The target is the methylated-DNA-[protein]-cysteine S-methyltransferase DNA binding domain-containing protein.

Target sequence: MAKRRKSWREKLERKQEPKLVDDPKGRGKMLVPTPMLVNRLVHKIPQGKLVTVAQIREKLAEDFKADLTCPLTTGIFLRIVAEAAEEDLKDGRRNVAPYWRVVKSDGSLNEKFPGGVEAQAKHLEREGYTIIPAKGKKPPQVKDFEKYLLKL

Starting minibinder: QNEYEILLEILRQLLDFSDDDEDDEESKVLRALYRKMKRKPRSPTEDLYRYFYYFLGDDDGNFDEFEELLKKQ

Folding the sequences together gives this model.
């Protein structure tokens, strides 16, 4: 008998404390964040601005006096934020985490977000961004994305 | 040795968001990896260790290949 699957909101809001560990690559103290910490930063991105995953990681490291933030957990938790935001949109809620405004360091879209790169592109196009289509192995990218980067 | 314990802590942190009844493929893979690694003092496989360690250097937080690698374990 299959058990009920947790909603993305439940995964996002599960109680957990962030942890500081020694970075296995020797770069100093590494923060392992929580989904809620990532969610809080995503909510700060206003329309007309973008941030990169690296900027989120840098801000969290700064806030927690760490040398860096774990890239792997940040990426996985960012997906949790995005999936919960799409649940919120389906429910007609306001003040949804604008996860589509988070791009990779080269302005590329994230295929792990709900609906893949196509759904993220539609969110961004609705907000006036131009999306350079995928070409070969390169994913779609926001044209001139650097102009829109917010300083967190 | 210390790196192994750090990787276990990262996995433990990820697993705090899952329970045993989770259907999602990522949670199943992570849970399986955690159980394998929890059985120290057995040596972890060199390739799994090196790939996990390598993905901690991807500034964009990409985890697609990490998941695929874990499914093959």
């Amino acid at each position: 008998m299959a058990k009920r699957r947790k909603s993305w909101r439940e995964k996002l809001e599960r109680k957990q404390e962030p942890k500081l560990v020694d970075d296995p690559k020797g770069r100093g103290k590494m923060l392992v964040p929580t989904p809620m910490l990532v969610n809080r930063l995503v909510h700060k991105i206003p329309q007309g601005k973008l941030v990169t995953v690296a900027q989120i990681r840098e801000k969290l490291a700064e806030d927690f006096k760490a040398d860096l933030t774990c890239p792997l957990t940040t990426g996985i938790f960012l997906r949790i934020v995005a999936e919960a935001a799409e649940e919120d949109l389906k429910d007609g809620r306001r003040n949804v985490a604008p996860y589509w405004r988070v791009v990779k360091s080269d302005g590329s879209l994230n295929e792990k977000f709900p609906g893949g790169v196509e759904a993220q592109a539609k969110h961004l196009e609705r907000e006036g961004y131009t999306i350079i289509p995928a070409k070969g192995k390169k994913p779609p990218q926001v044209k001139d994305f650097e102009k829109y980067l917010l300083k967190l | 040795q210390n790196e192994y314990e750090i990787l276990l802590e990262i996995l433990r942190q990820l697993l705090d968001f899952s329970d045993d009844d989770e259907d999602d493929e990522e949670s199943k893979v992570l849970r399986a990896l955690y159980r394998k690694m929890k059985r120290k003092p057995r040596s972890p496989t060199e390739d799994l260790y090196r790939y996990f360690y390598y993905f901690l250097g991807d500034d964009d937080g990409n985890f697609d290949e990490f998941e695929e690698l874990l499914k093959k374990q």

All structures and binding outcomes here come from a structure prediction model, and none is measured in an experiment.

What does D16Q+F17L+D60V+G61F do to the starting binder, which has no reliable pose and so no assignable contacts? Predicted affinity decreases, and the start remains the parent sequence. The variant removes acids from the first helix and a loop, but it too lacks a settled pose, so contacts offer no explanation.

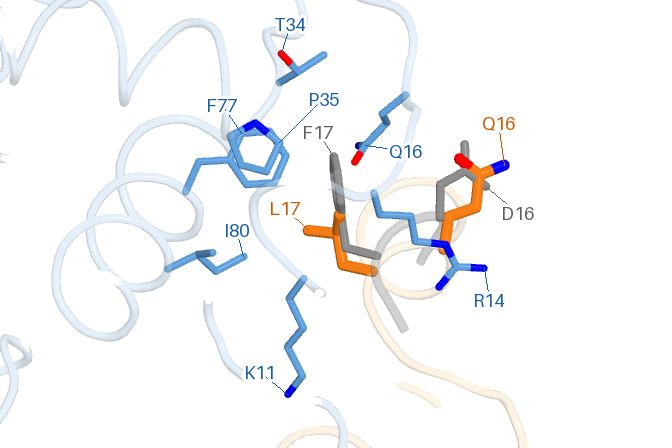
F17L+D16Q near target Gln16, Pro35 and Phe77, with old side chains gray, new ones orange and target residues blue. In every panel, a dashed line is a polar contact in that particular model; some don't hold up in repeat predictions, and the text doesn't count them.

How does I10T+E26R+G57D+E67M fare, with a mutation in each helix of the same unplaced binder? It is predicted to destabilize the complex and is dropped. No dependable binding mode emerges to show why.

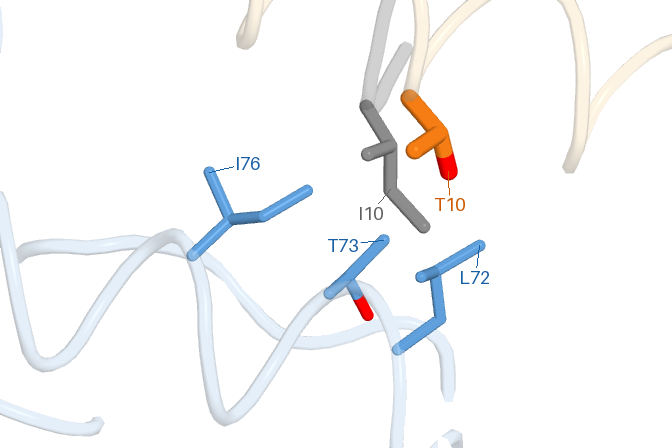
I10T near target Leu72, Thr73 and Ile76, with the old binder laid onto the new pose.

What about Y53L+G61A, which removes a ring from the third helix and adds a methyl group to a loop? Predicted affinity falls, so the parent sequence stays. With the pose still uncertain, the cause is unknown.

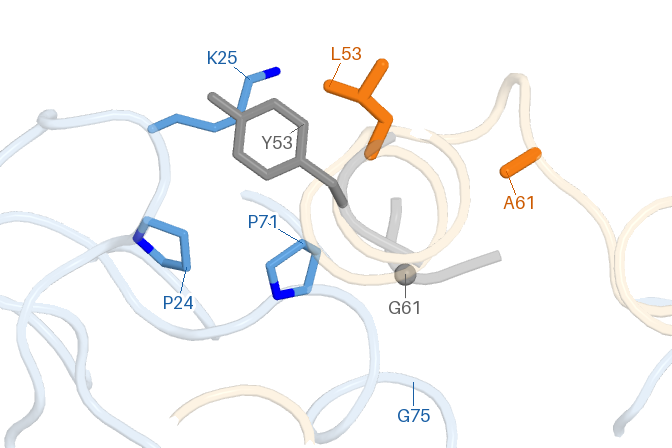
Y53L+G61A beside target Pro24, Lys25, Pro71 and Gly75.

What follows from I6V+F17A+D19E+D23L, which shrinks side chains in the first helix and replaces loop aspartates, all without known contacts? The variant is predicted to stabilize the complex and becomes the parent sequence. A defined pose appears: binder Val6 rests on target Val21 and Pro24, while binder Ala17 meets target Pro35 and Phe77 and forms a backbone hydrogen bond to target Gln16. Binder Glu19 makes a salt bridge with target Arg14, and binder Leu23 lies against target Arg4. Smaller side chains may let the helix settle, though no mutation can be credited alone.

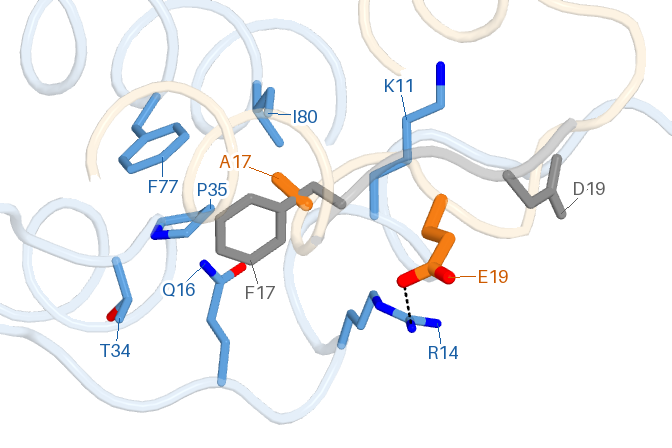
F17A+D19E among target Arg14, Gln16, Pro35 and Phe77.

What is the effect of V6A+L14F+F55L+D64L? Besides Val6, it changes binder Leu14, seated on target Thr73, Ile76 and Phe77; binder Phe55, grazing target Pro71 and Leu72; and binder Asp64, paired with target Lys112 but close to target Glu111. Predicted affinity decreases sharply, and the variant is discarded. The pose dissolves, perhaps because phenylalanine crowds a site that leucine fits, or because the salt bridge is gone.

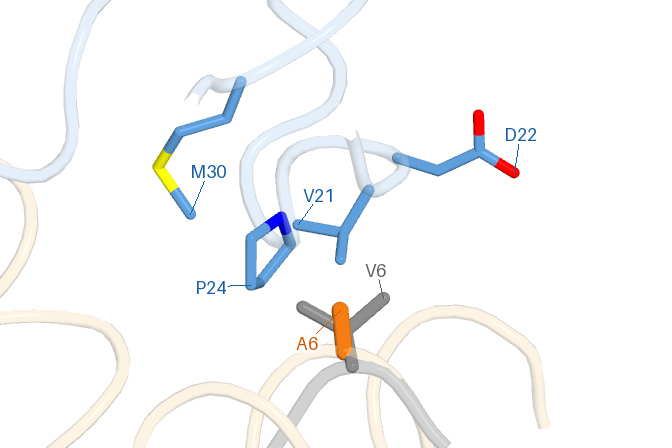
V6A near target Val21, Pro24 and Met30.

How does E9D+F66V compare, given that binder Glu9 lies along target Lys19 and Val21, and binder Phe66 covers target Leu72 and Ile76? It is predicted to destabilize the complex greatly and is not kept. No reliable pose remains. Both replacements are shorter and may fail to reach their partners.

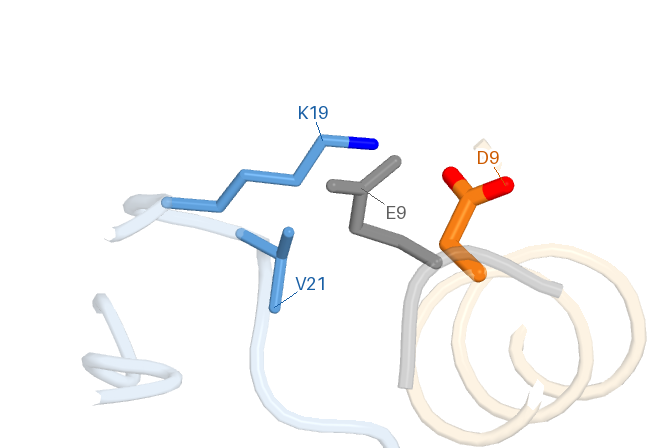
E9D beside target Lys19 and Val21.

What does Q13T+Y51I do? Binder Gln13 touches target Val32 and hydrogen-bonds to target Gln16 and the backbone of target Glu17 and Val32; binder Tyr51 has no lasting partner. Predicted affinity increases, and both mutations are carried forward. Binder Thr13 keeps the backbone bond to target Gln16 and nestles against target Val32 and Phe77, although the other hydrogen bonds go, as does that of binder Ala17. A compact, partly nonpolar side chain may suit this patch, but binder Ile51, still off the interface, could contribute indirectly.

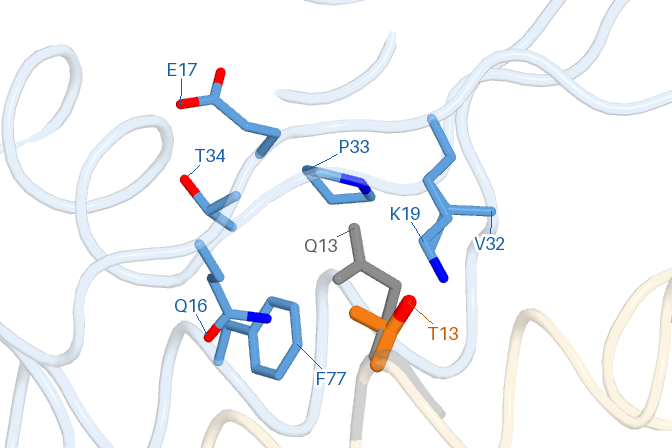
Q13T among target Gln16, Glu17, Val32 and Phe77.

What happens with E22P+D60E, where binder Glu22 forms a salt bridge with target Lys3, and binder Asp60 sits against target Lys104 while hydrogen-bonding to target Ser105 and its backbone? Predicted affinity drops steeply, leaving the parent sequence in place. The pose becomes uncertain. Glutamate may be too long for the serine site, though this pair does not separate the mutations.

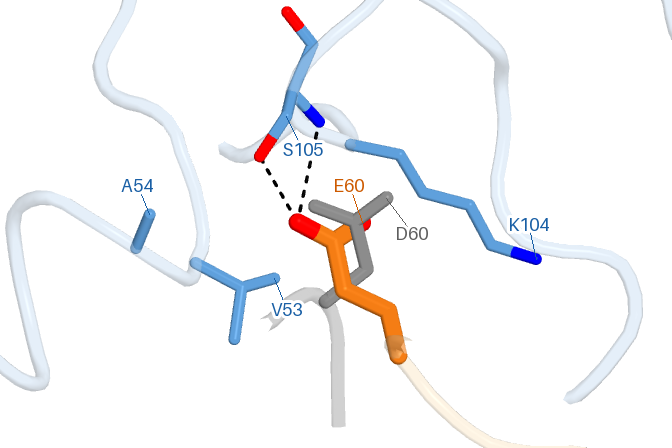
D60E near target Lys104 and Ser105.

How does G61A+E67A fare, when binder Gly61 skims target Val53, Pro71 and Gly75, and binder Glu67 forms salt bridges with target Arg79 and Lys112? The variant is predicted to destabilize the complex severely and is set aside. It has no settled pose. Lost charge pairing or a methyl group crowding the loop could each be responsible.

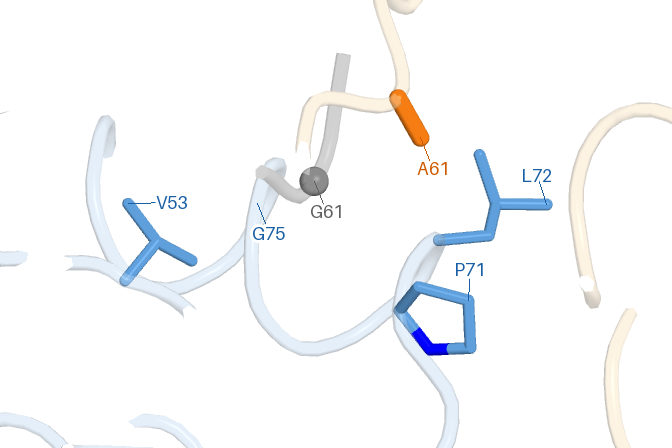
G61A beside target Val53, Pro71 and Gly75.

What comes of V6I+L23A+Y54L+F66W? Binder Val6 and Phe66 occupy their nonpolar patches, binder Leu23 runs along target Lys3, Arg4 and Arg5 with a backbone bond to the last, and binder Tyr54 makes no consistent contact. Predicted affinity decreases, so none is retained. Binder Ile6 additionally reaches target Asp22, and binder Trp66 keeps the same partners. Binder Ala23, however, only brushes target Lys3, and binder Asp21 leaves target Arg5, suggesting a looser hold on the target's N-terminal segment.

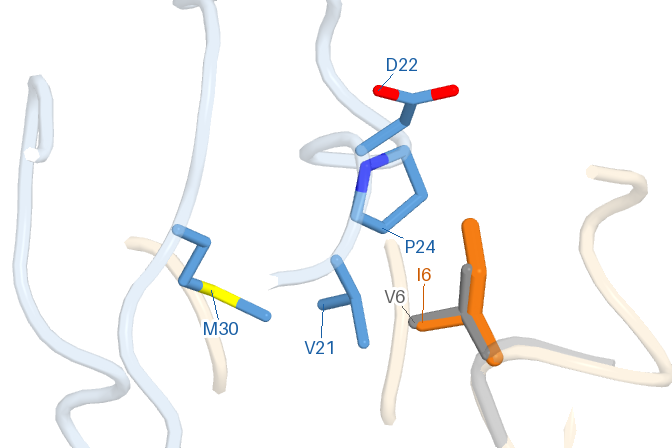
V6I near target Val21, Asp22 and Pro24.

What if L23A+D60A trims both that leucine and the aspartate bonded to target Ser105? Predicted affinity decreases greatly, and the parent sequence stands. The binder can no longer be placed reliably, plausibly because alanine supplies neither leucine's packing surface nor aspartate's hydrogen-bonding carboxylate.

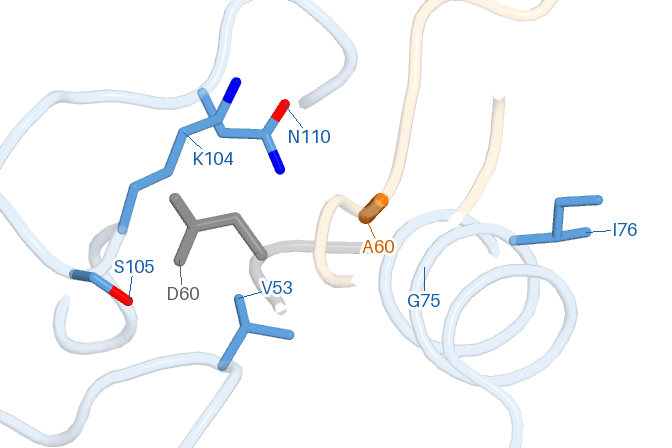
D60A near target Lys104 and Ser105, with the variant laid onto the earlier design's pose.

How does D24E+F55A+D59P+D60E compare? Binder Asp24 and Asp59 pair with target Arg5 and Arg57 respectively, binder Phe55 grazes target Pro71 and Leu72, and binder Asp60 holds target Ser105. The variant is predicted to destabilize the complex and is dropped. Binder Glu24 switches to target Lys11, binder Ala55 settles on target Leu72, and binder Pro59 keeps the backbone bond to target Arg57 without the salt bridge. Binder Glu60 retains its partners, but binder Asn62 loses a hydrogen bond to target Lys104 and binder Asp21 leaves target Arg5. The contacts single out no cause.

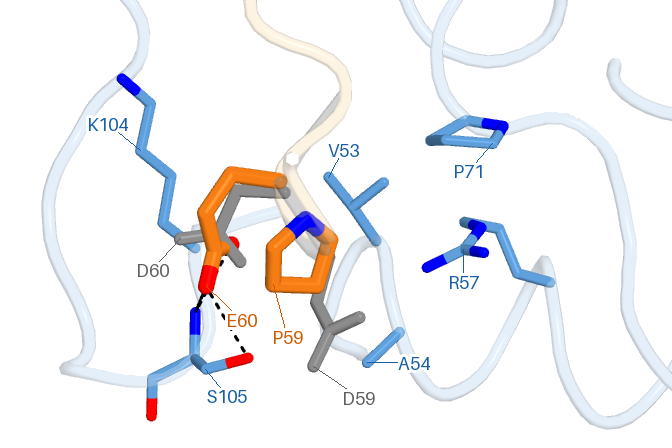
D60E+D59P beside target Arg57, Lys104 and Ser105.

What about A17V+D59P, with binder Ala17 on target Pro35 and Phe77, and binder Asp59 paired with target Arg57? Predicted affinity is essentially unchanged, and the parent sequence is kept. Valine meets the same partners, while proline again preserves only the backbone bond, and binder Asp21 and Leu23 stop packing against target Arg5. The salt bridge therefore seems dispensable, unless valine offsets its loss.

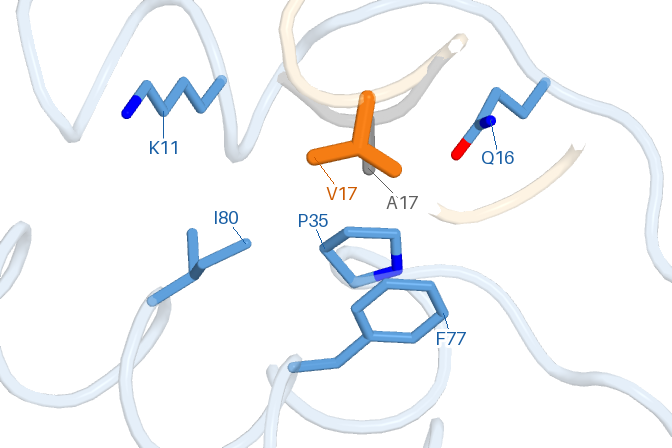
A17V near target Pro35, Phe77 and Ile80.

What does E22P+F55A do, replacing the glutamate paired with target Lys3 and the ring that skims target Pro71 and Leu72? It is predicted to stabilize the complex and becomes the parent sequence. Binder Ala55 sits against target Leu72, although binder Pro22 hardly reaches target Lys3 and binder Asn62 loses its bond to target Lys104. Alanine may allow a closer approach, and proline may stiffen the loop. Each previously lost alongside D60E, which casts suspicion on that mutation.

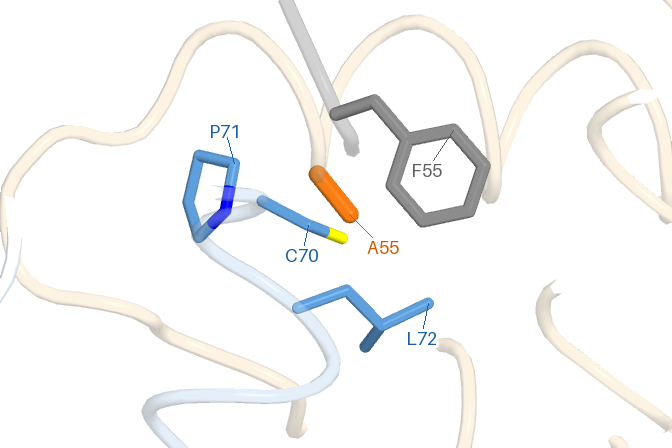
F55A beside target Cys70, Pro71 and Leu72.

How does N2S+I10V fare, when binder Asn2 has no regular partner and binder Ile10 lightly meets target Met30, Val32, Cys70, Leu72 and Thr73? Predicted affinity decreases, and neither mutation is kept. Binder Ser2 remains free, binder Val10 misses target Met30 and Cys70, and binder Glu9 loses its backbone bond to target Lys19. Isoleucine's extra carbon probably helps fill this hollow.

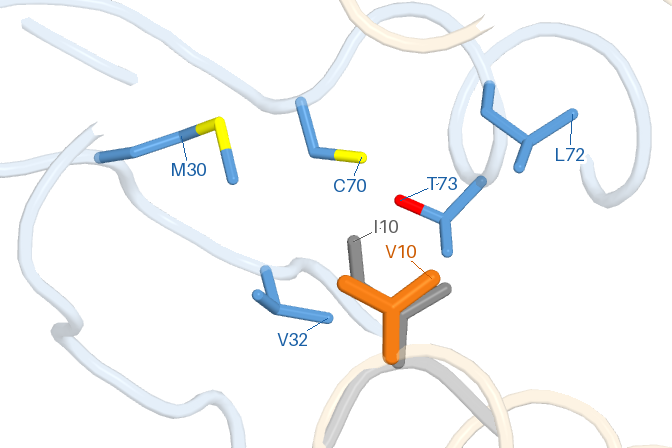
I10V among target Met30, Val32, Cys70, Leu72 and Thr73.

And I10V+D60E, which alters the same isoleucine together with the aspartate at target Lys104 and Ser105? This variant is predicted to destabilize the complex strongly and is discarded. Binder Val10 grazes only target Val32 and Thr73, and binder Glu60 still bonds to target Ser105 but leaves target Lys104. Binder Glu9 again loses its backbone bond, and binder Glu19 its packing on target Arg14. The steeper fall than with N2S+I10V suggests that glutamate is too long here, despite its identical charge.

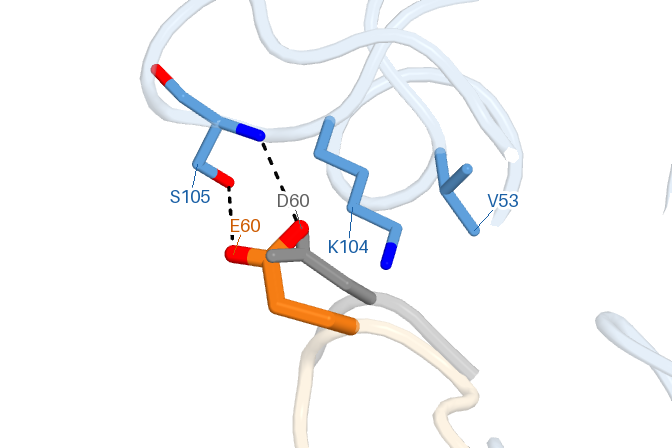
D60E near target Val53, Lys104 and Ser105.

What results from Q1H+A17Q+A55W+G57D? Binder Gln1 touches target Val21 and bonds to the backbone of target Asp22, the alanines rest on target Pro35, Phe77 and Leu72, and binder Gly57 brushes target Lys25 and Arg27. Predicted affinity decreases sharply, so the parent sequence stays. Binder Gln17 adds target Ile80, binder Trp55 remains on target Leu72, binder Asp57 gains salt bridges with target Lys25 and Arg27, and binder Asn62 regains target Lys104. Yet binder His1 detaches, binder Glu9 loses its backbone bond, and binder Glu26 parts from target Arg79. Bulkier side chains may shift the binder, costing more than the new contacts repay.

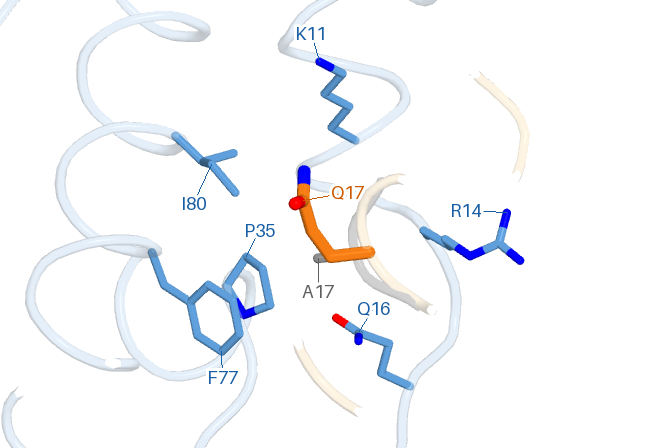
A17Q beside target Pro35, Phe77 and Ile80.

The best design carries I6V+Q13T+F17A+D19E+E22P+D23L+Y51I+F55A, with a confidently modelled interface and far higher predicted affinity than the start.

Final sequence: QNEYEVLLEILRTLLDASEDDPLDEESKVLRALYRKMKRKPRSPTEDLYRIFYYALGDDDGNFDEFEELLKKQ

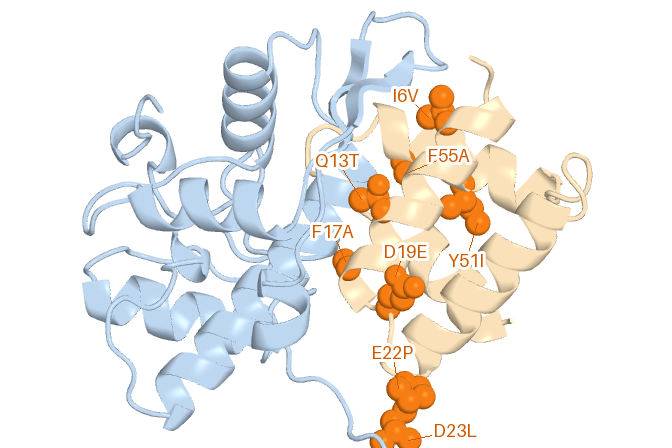
The final complex, with the target pale blue, the binder pale orange and side chains that differ from the start as orange spheres.

The predictions favor a first helix with compact side chains: binder Val6 against target Val21 and Pro24, and binder Thr13 and Ala17 around target Phe77, with valine apparently tolerated at 17. Binder Ile10, Leu14, Ala55, Phe63 and Phe66 supply nonpolar cover for the target helix bearing Leu72 and Ile76, while binder Leu23 holds target Arg4 and Arg5.

Around this core, they favor acids facing the target's basic residues: binder Glu9 at target Lys19, binder Glu19 at target Arg14, and binder Glu67 at target Arg79 and Lys112. Binder position 60 does best as aspartate, bonded to target Ser105. Although the mutations come in groups, the predictions argue against replacing that aspartate, shortening binder residues 9, 10, 23 or 66, or adding bulk at 17 and 55 together.